# Reshaping a nanobody against a bacterial flavin reductase

The binder covers a patch of a bacterial FMN-binding flavin reductase domain protein made of a short helix, an exposed strand, and neighboring strands and loops. It is a nanobody, with three variable loops (CDR1, CDR2 and CDR3) on a supporting framework. All structures and binding effects here are model predictions, and experiments might show otherwise.

Target sequence: MSKNHFDQVDQAEFRQALGHFASGVTVITTQHENQPHGTTVSAFSSLSLNPPLVLVSIDTNATIHDLLIASEVFAVNILAEHAETLSRHFARRIPDKFSGISYTLGKLNVPLLEDAVASLECRLVARYPGGDHSIFVGEVLATRTYPQHQPLLYFRSQYERLHSKTVNLTTDTLSTTRT

Starting nanobody: QVQLQESGGGLVQAGGSLRLSCAASGSISNVVSRGWYRQAPGKEREFVAGILSSGYTNYADSVKGRFTISRDNAKNTVYLQMNSLKPEDTAVYYCAVKQVKVVNGVQYTRESRRYWGQGTQVTVSS

In silico complex, binder last:
């Protein structure tokens, strides 16, 4: 009698392996009945150029999950490097995440966080089941970019920055002034 | 094809209480939110209180602490308990629901619909 099944991968080992995929950090925001909500998400991807689609993966137990189902709009706020505290704030499970938080309203009446490198305003097109998460597919209807900002990164469960930024002048950096 | 029947409106003195009910019937699967809105003469319709299918509740600032939304899923009915009523609460109160389409676990937003009741008058006298 043959066996043809595998044990499920250990969850801690799975999360550790996933952490080796370096990524940006997003805060997904929405507004339902004039009440804003948001959550920190790393499970973001582009999906399509025509139509312009993205996806985000949201835990079915997260408060924002059912808010997204009802609101059918959201923003993807791709965080800037100085926004580590904002990322930690929106990762918490607390009831009023926008108290004391600065934001503007976008064209879809969703909160936009200015401590970002980019924001994408989306209408929900479809929601697919994915185990203990849902995949929310959004059509991008408006974008904003902040070219002066550098991104907040996440790698091996640590916040990181782009390495190559230079802030001091030395003899070697003076050679770059060959104008 | 969702049909909504409000009840419980009327005339009440300031400081009094009323309880509104909204029974839903027809094709009521995949109703993801239910709520109450109101429209006073010369004003835009405004949100009052809502409840998601998950049980999450939300209130307009003007009614927090005075109004309570609740539901009875067996009767497909939502309630609005209105306490400490003020003359500025005078309005036509509308029940509304949002229904989404789900096929094989997939939600499609193009076919989401919002349904409204005909409204019930609430009048608060000084």
């Amino acid at each position: 009698m043959s066996k043809n099944h595998f044990d499920q991968v250990d969850q801690a080992e799975f999360r550790q392996a996933l952490g080796h995929f370096a990524s940006g950090v997003t805060v997904i925001t929405t507004q339902h009945e004039n009440q804003p909500h948001g959550t920190t998400v790393s499970a973001f991807s582009s999906l399509s150029l025509n139509p312009p689609l993205v996806l985000v993966s949201i835990d079915t137990n997260a408060t924002i999950h059912d808010l997204l189902i009802a609101s059918e709009v959201f923003a993807v706020n791709i965080l800037a490097e100085h926004a580590e505290t904002l990322s930690r704030h929106f990762a918490r499970r607390i009831p009023d995440k926008f108290s004391g938080i600065s934001y503007t309203l976008g064209k879809l009446n969703v909160p936009l966080l200015e401590d970002a490198v980019a924001s994408l305003e989306c209408r929900l097109v479809a929601r697919y089941p994915g185990g203990d998460h849902s995949i929310f597919v959004g059509e991008v209807l408006a974008t904003r970019t902040y070219p002066q900002h550098q991104p907040l990164l996440y790698f091996r469960s640590q916040y990181e920055r782009l390495h190559s930024k230079t802030v001091n002048l030395t003899t070697d950096t003076l050679s770059t002034t060959r104008t | 094809q969702v049909q909504l029947q409000e009840s419980g409106g009327g005339l009440v003195q300031a400081g009094g209480s009323l309880r509104l009910s909204c029974a839903a019937s027809g094709s009521i699967s995949n109703v993801v939110s239910r709520g109450w809105y109101r429209q006073a003469p010369g004003k835009e319709r405004e949100f009052v209180a809502g409840i998601l299918s998950s049980g999450y509740t939300n209130y307009a600032d003007s009614v927090k602490g005075r109004f309570t939304i609740s539901r009875d899923n067996a009767k497909n009915t939502v309630y609005l308990q209105m306490n400490s009523l003020k003359p500025e609460d005078t309005a036509v109160y509308y029940c509304a629901v949002k229904q989404v389409k789900v096929v094989n676990g997939v939600q499609y937003t193009r076919e989401s619909r919002r349904y409204w009741g005909q409204g019930t008058q609430v009048t608060v006298s000084s």

Numbering runs sequentially along each chain, without an antibody scheme. The target's helix presents Asp66, Leu67, Ile69 and Ala70, with Glu72 just beyond, and its exposed strand runs from Arg123 to Pro129. Each round makes replacements in the running best and compares the result with it.

## Round 1: Ser33 to Pro, Asn58 to Asp

Ser33 in CDR1 grazes target His32 and Ala70, and Asn58 in CDR2 grazes target His32, Glu33 and Gln35. The sequence containing both replacements is predicted to bind far more loosely and is set aside. No reliable pose emerges. Proline may distort the loop, or aspartate may repel target Glu33.

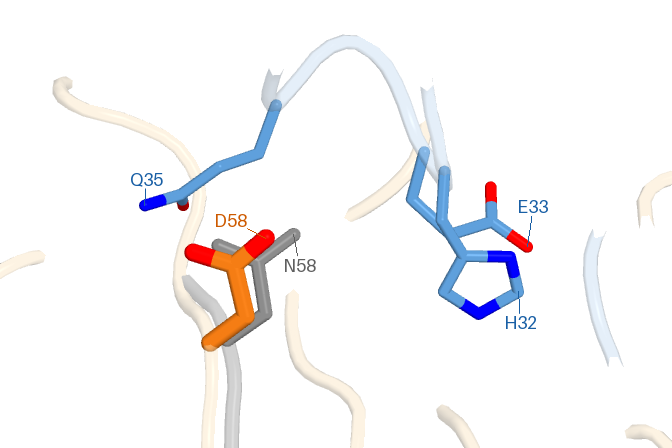
Asn58 to Asp, laid onto the earlier design's pose near target His32, Glu33 and Gln35, with the old side chain gray, the new one orange and target residues blue. Throughout, dashed lines are the polar contacts of just the one model drawn; the discussion ignores those that don't recur across predictions.

## Round 2: Lys98 to Arg, Gly105 to Asp

In CDR3, Lys98 forms a salt bridge with target Glu72 and a hydrogen bond to the target's Ala70 backbone. Gly105 lies lightly against target Arg127 and Pro129. The predicted verdict is much worse binding, so neither is kept. The binder cannot be placed with confidence. Arginine retains the charge but may fit poorly, or the loop may need glycine's flexibility.

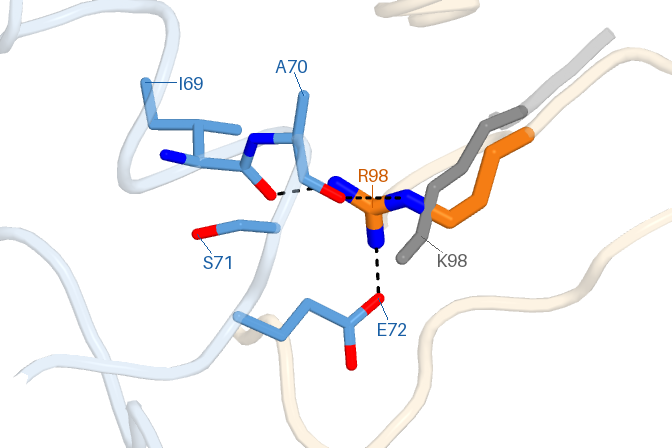
Lys98 to Arg, with target Ile69, Ala70, Ser71 and Glu72.

## Round 3: Tyr108 to Phe, Thr109 to Ile

In CDR3, Tyr108 brushes target Val125, while Thr109 rests against target Glu72, Leu124 and Val125 and hydrogen-bonds to the strand's backbone. Swapped into the running best, the pair leaves predicted binding about the same and is not retained.

Phe108 remains peripheral. Ile109 loses the hydroxyl's bonds, keeps the backbone pairing with target Val125 and reaches target Ala126. Added nonpolar contact may offset the lost polar bonds.

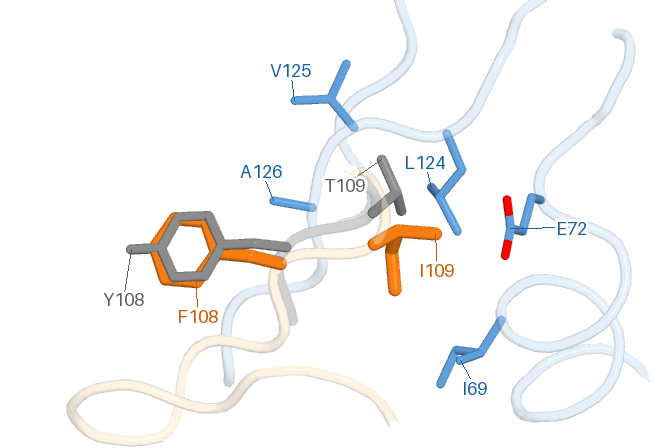
Thr109 to Ile and Tyr108 to Phe, with target Ile69, Glu72, Leu124, Val125 and Ala126.

## Round 4: Ser54 to Ile, Lys98 to Tyr

Ser54 in CDR2 hydrogen-bonds to target Asp66, and Lys98 holds target Ala70 and Glu72. The variant is expected to bind far more loosely and is dropped. Its pose is uncertain. Each replacement removes a partner for a target carboxylate, so either could be responsible.

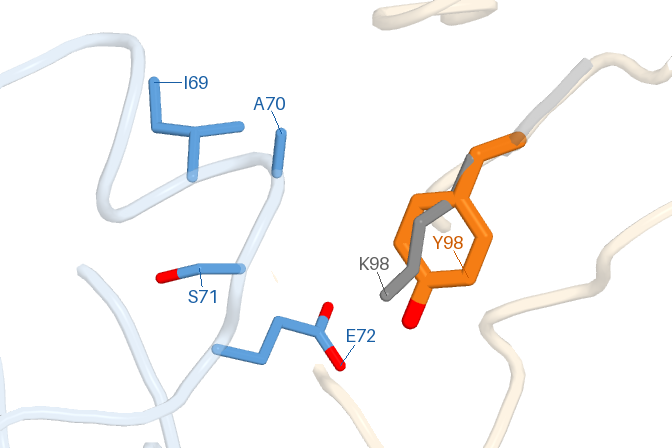
Lys98 to Tyr, with target Ile69, Ala70, Ser71 and Glu72.

## Round 5: Gln107 to Asp

Gln107 in CDR3 hydrogen-bonds to the target's Ile69 backbone and to target Arg127, with which it also pairs backbone to backbone. Predicted binding improves, and the variant becomes the running best.

Asp107 gives up the Ile69 bond but keeps the backbone pairing and forms a salt bridge with target Arg127. Binder Gly105 gains a backbone hydrogen bond to that arginine too. A charged partner probably suits it better than a neutral amide.

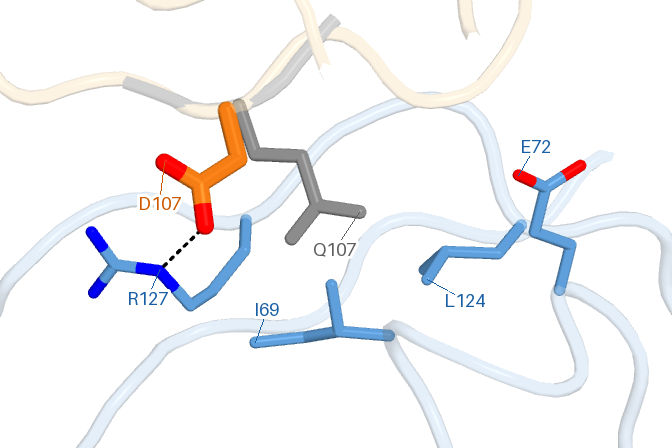
Gln107 to Asp, with target Ile69, Glu72, Leu124 and Arg127.

## Round 6: Arg110 to Lys

Arg110 in CDR3 leans on target Val125, close to the like charge of target Arg123. The change does not appreciably alter modelled binding, so arginine stays. Lys110 only skims target Leu124 and Val125, perhaps trading lost contact for less repulsion.

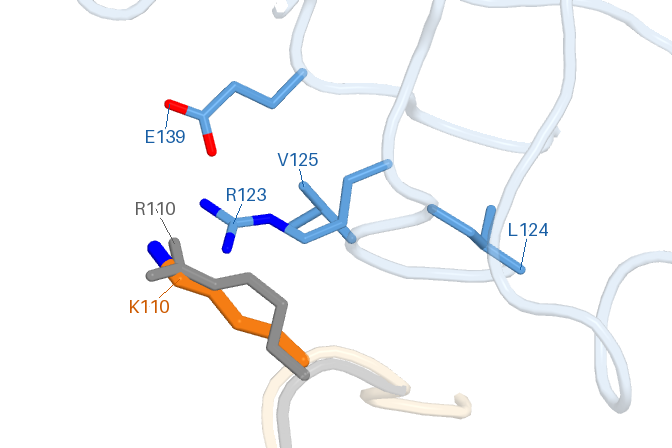
Arg110 to Lys, with target Arg123, Leu124, Val125 and Glu139.

## Round 7: Lys98 to Phe

Lys98 still bridges to target Glu72 and bonds to the target's Ala70 backbone. The sequence containing Phe98 is predicted to bind far more loosely and is discarded.

Again no dependable pose is found, this time after a single replacement. A phenyl ring can supply neither interaction. With the arginine and tyrosine variants, this suggests a site suited to lysine's slender, charged side chain, although those earlier rounds each carried another change.

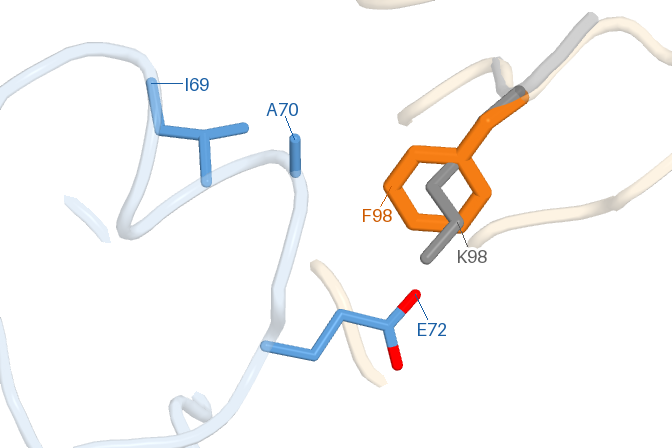
Lys98 to Phe, with target Ile69, Ala70 and Glu72.

## Round 8: Ser53 to Arg

Ser53 in CDR2 hardly reaches target Asp66. The computed verdict is improved binding, and Arg53 joins the running best.

The longer, positive side chain forms a salt bridge with target Asp66, the likely source of the gain. Neighboring binder Ser54 exchanges its side-chain hydrogen bond to that aspartate for one involving backbone.

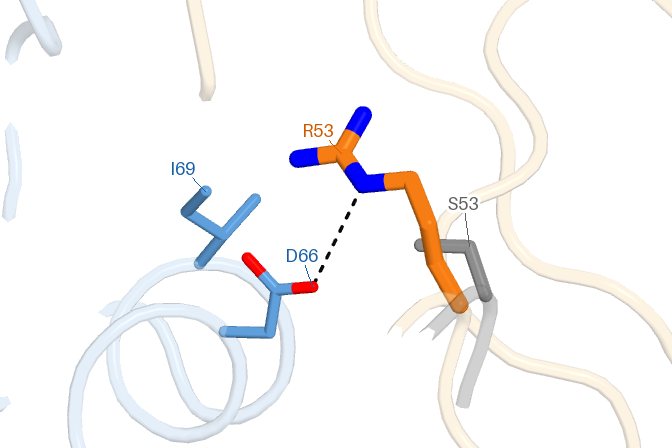
Ser53 to Arg, with target Asp66 and Ile69.

## Round 9: Val100 to Pro

Val100 in CDR3 makes glancing contact with target Ile69. Swapped into the running best, proline impairs predicted binding and is not kept.

Pro100 sits more fully against target Ile69, and other contacts are mostly gained, so they do not explain the decline. Proline's rigid backbone may strain the loop.

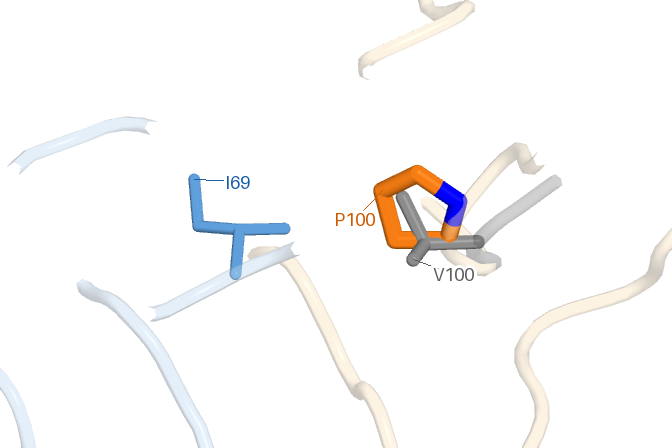
Val100 to Pro, with target Ile69.

## Round 10: Ser33 to Phe, Arg114 to Gly

Ser33 grazes target Ala70, and Arg114 in CDR3 now only brushes target Glu33. The variant is expected to bind about as tightly, leaving the running best unchanged.

Phe33 settles against target His32, while Gly114 has no lasting target contact. Both positions may be tolerant, or a gain and a loss may cancel.

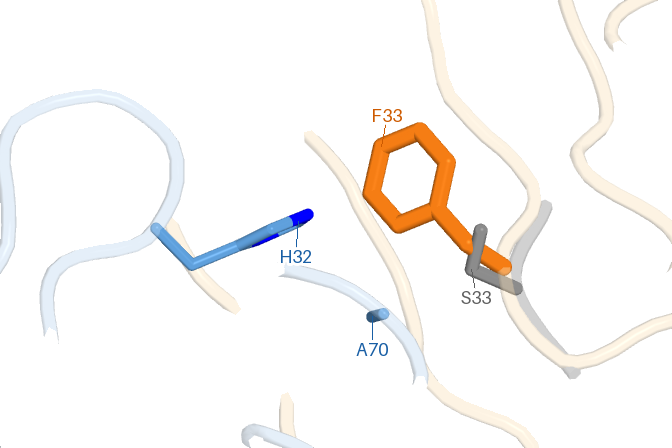
Ser33 to Phe, with target His32 and Ala70.

## Round 11: Asn58 to Ser, Tyr108 to Ser

Asn58 lies loosely beside target His32, Glu33 and Gln35, and Tyr108 now rests on target Ala126. Predicted binding worsens sharply, and the pair is set aside.

Both serines make only faint contact, and the backbone pairing between binder Thr109 and target Val125 disappears. The ring at 108 may brace CDR3, which would fit the tolerance of phenylalanine earlier, but Ser58 could also contribute.

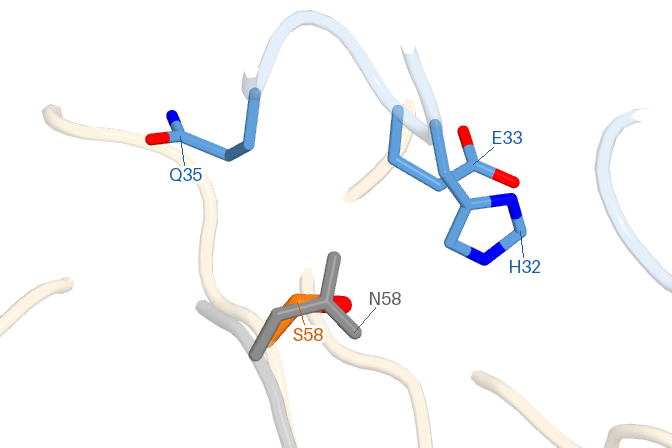
Asn58 to Ser, with target His32, Glu33 and Gln35.

## Round 12: Val32 to Tyr

Val32 in CDR1 sits against target Ile69. The change greatly impairs modelled binding, so valine stays.

Tyr32 still meets target Ile69, but binder Tyr108 loses target Ala126 and binder Thr109 loses target Glu72. The large ring may crowd the helix and displace CDR3.

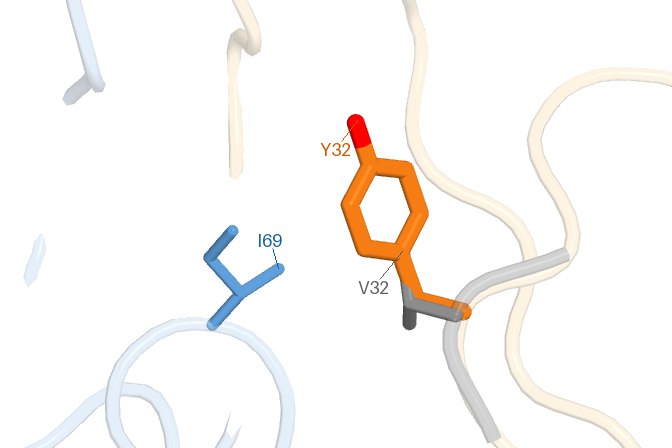
Val32 to Tyr, with target Ile69.

## Round 13: Val32 to Ile, Thr109 to Ile

Val32 contacts target Ile69. Thr109 contacts target Ile69, Glu72 and Leu124 and hydrogen-bonds to the strand's backbone. The sequence containing both isoleucines is predicted to bind more tightly and becomes the running best.

Ile32 spreads across target Asp66, Ile69 and Ala70. Ile109 loses the hydroxyl's bonds but adds contact with target Val125 and Ala126, preserving the backbone pairing. Modestly larger nonpolar groups probably fill the interface better. Ile109 appeared in the neutral round 3, but with a different partner and background, so neither replacement can take sole credit.

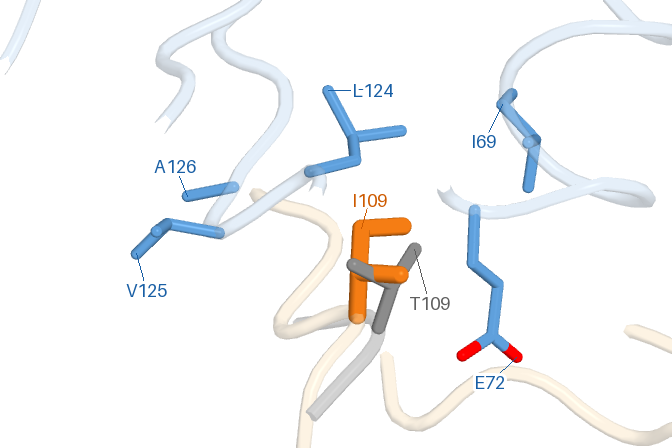
Thr109 to Ile, with target Ile69, Glu72, Leu124, Val125 and Ala126.

## Round 14: Tyr56 to Lys, Asn58 to Tyr

Tyr56 in CDR2 lies against target His37, Thr63 and Leu67 and hydrogen-bonds to the histidine. Asn58 skims target His32, Glu33 and Gln35. The computed verdict is far worse binding, and both are dropped.

Lys56 keeps target Thr63 and Leu67 but loses His37. Tyr58 gains a hydrogen bond to target His32 and closer contact with His32 and Glu33. Losing the ring at 56 is a plausible cause, though every variant altering Asn58 has also fared badly.

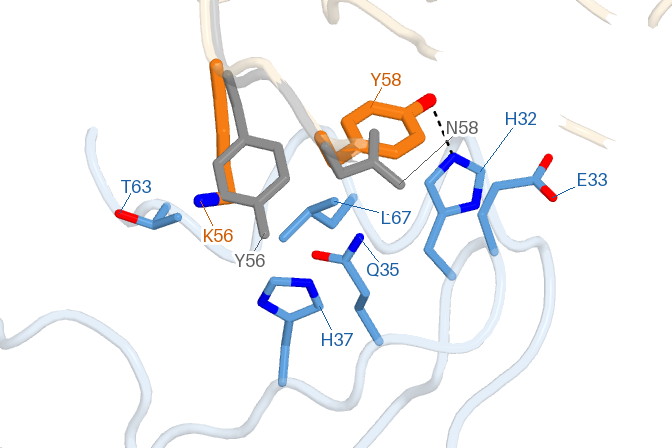
Tyr56 to Lys and Asn58 to Tyr, with target His32, Glu33, Gln35, His37, Thr63 and Leu67.

## Round 15: Arg110 to Trp, Arg114 to Tyr

Arg110 rests on target Val125 near target Arg123, and Arg114 lightly contacts target Glu33. Swapped into the running best, the pair severely impairs predicted binding and is not retained.

Trp110 keeps the Val125 contact, and Tyr114 hydrogen-bonds to target Glu72. These contacts leave the loss unexplained. Since lysine at 110 and glycine at 114 appeared in neutral variants, aromatic bulk may be the problem.

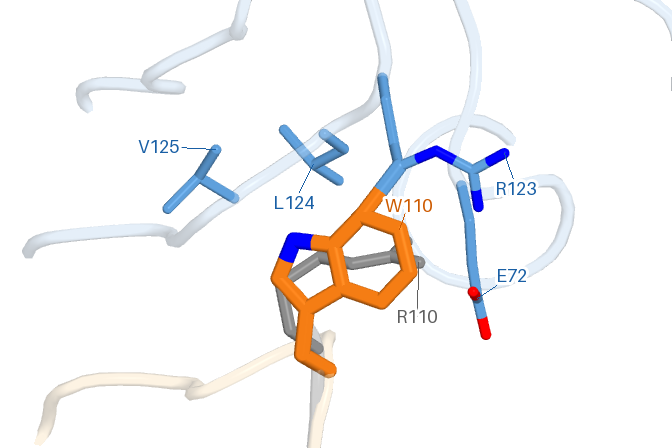
Arg110 to Trp, with target Glu72, Arg123, Leu124 and Val125.

## Round 16: Ser54 to Arg

Ser54 now just grazes target Asp66. The sequence containing Arg54 is expected to bind about as tightly, so serine stays.

Arg54 forms a salt bridge with target Asp66 and a hydrogen bond to the target's Thr60 backbone. Binder Arg53 already pairs with that aspartate, so another positive partner may add little.

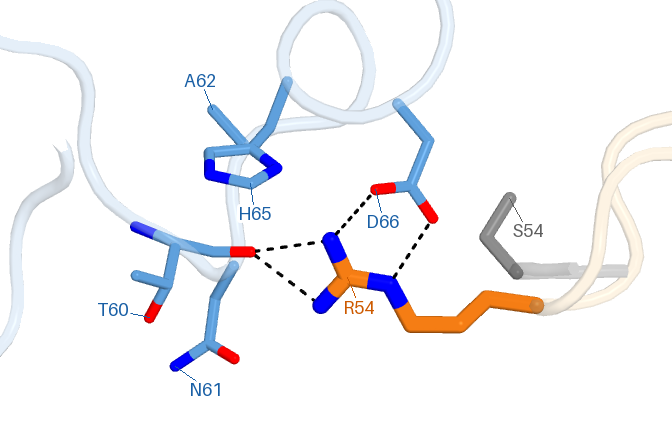
Ser54 to Arg, with target Thr60, Asn61, Ala62, His65 and Asp66.

## The resulting design

The overall best comes from round 13 and carries Val32 to Ile, Ser53 to Arg, Gln107 to Asp and Thr109 to Ile. It is predicted to bind far better than the starting nanobody, with a confidently modelled interface.

Final nanobody: QVQLQESGGGLVQAGGSLRLSCAASGSISNVISRGWYRQAPGKEREFVAGILRSGYTNYADSVKGRFTISRDNAKNTVYLQMNSLKPEDTAVYYCAVKQVKVVNGVDYIRESRRYWGQGTQVTVSS

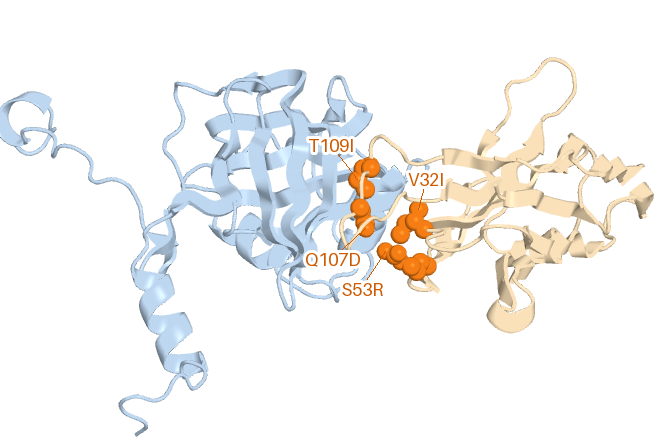
The whole final complex, with the target pale blue, the binder pale orange and side chains that differ from the start as orange spheres.

## What this target wants

The predictions favor matched charges: binder Lys98 for target Glu72 and the Ala70 backbone, Asp107 for target Arg127, and Arg53 for target Asp66. They also favor medium-sized branched side chains at binder positions 32 and 109, covering target Ile69 and its neighbors, with CDR3 paired to the target's backbone at Val125 and Arg127.

Around this core, the favored design keeps binder Leu52 and Tyr56 against target Leu67, Tyr56 bonded to target His37, and framework Tyr37 and Phe47 at target Glu33.

The predictions argue against replacing binder Lys98, putting tyrosine at 32 or putting proline at 100. Less certainly, because the replacements came in pairs, they discourage changing Asn58, removing the rings at 56 or 108, and adding rings at 110 and 114. Extra contacts alone do not ensure better predicted binding, especially at a target charge that already has a partner.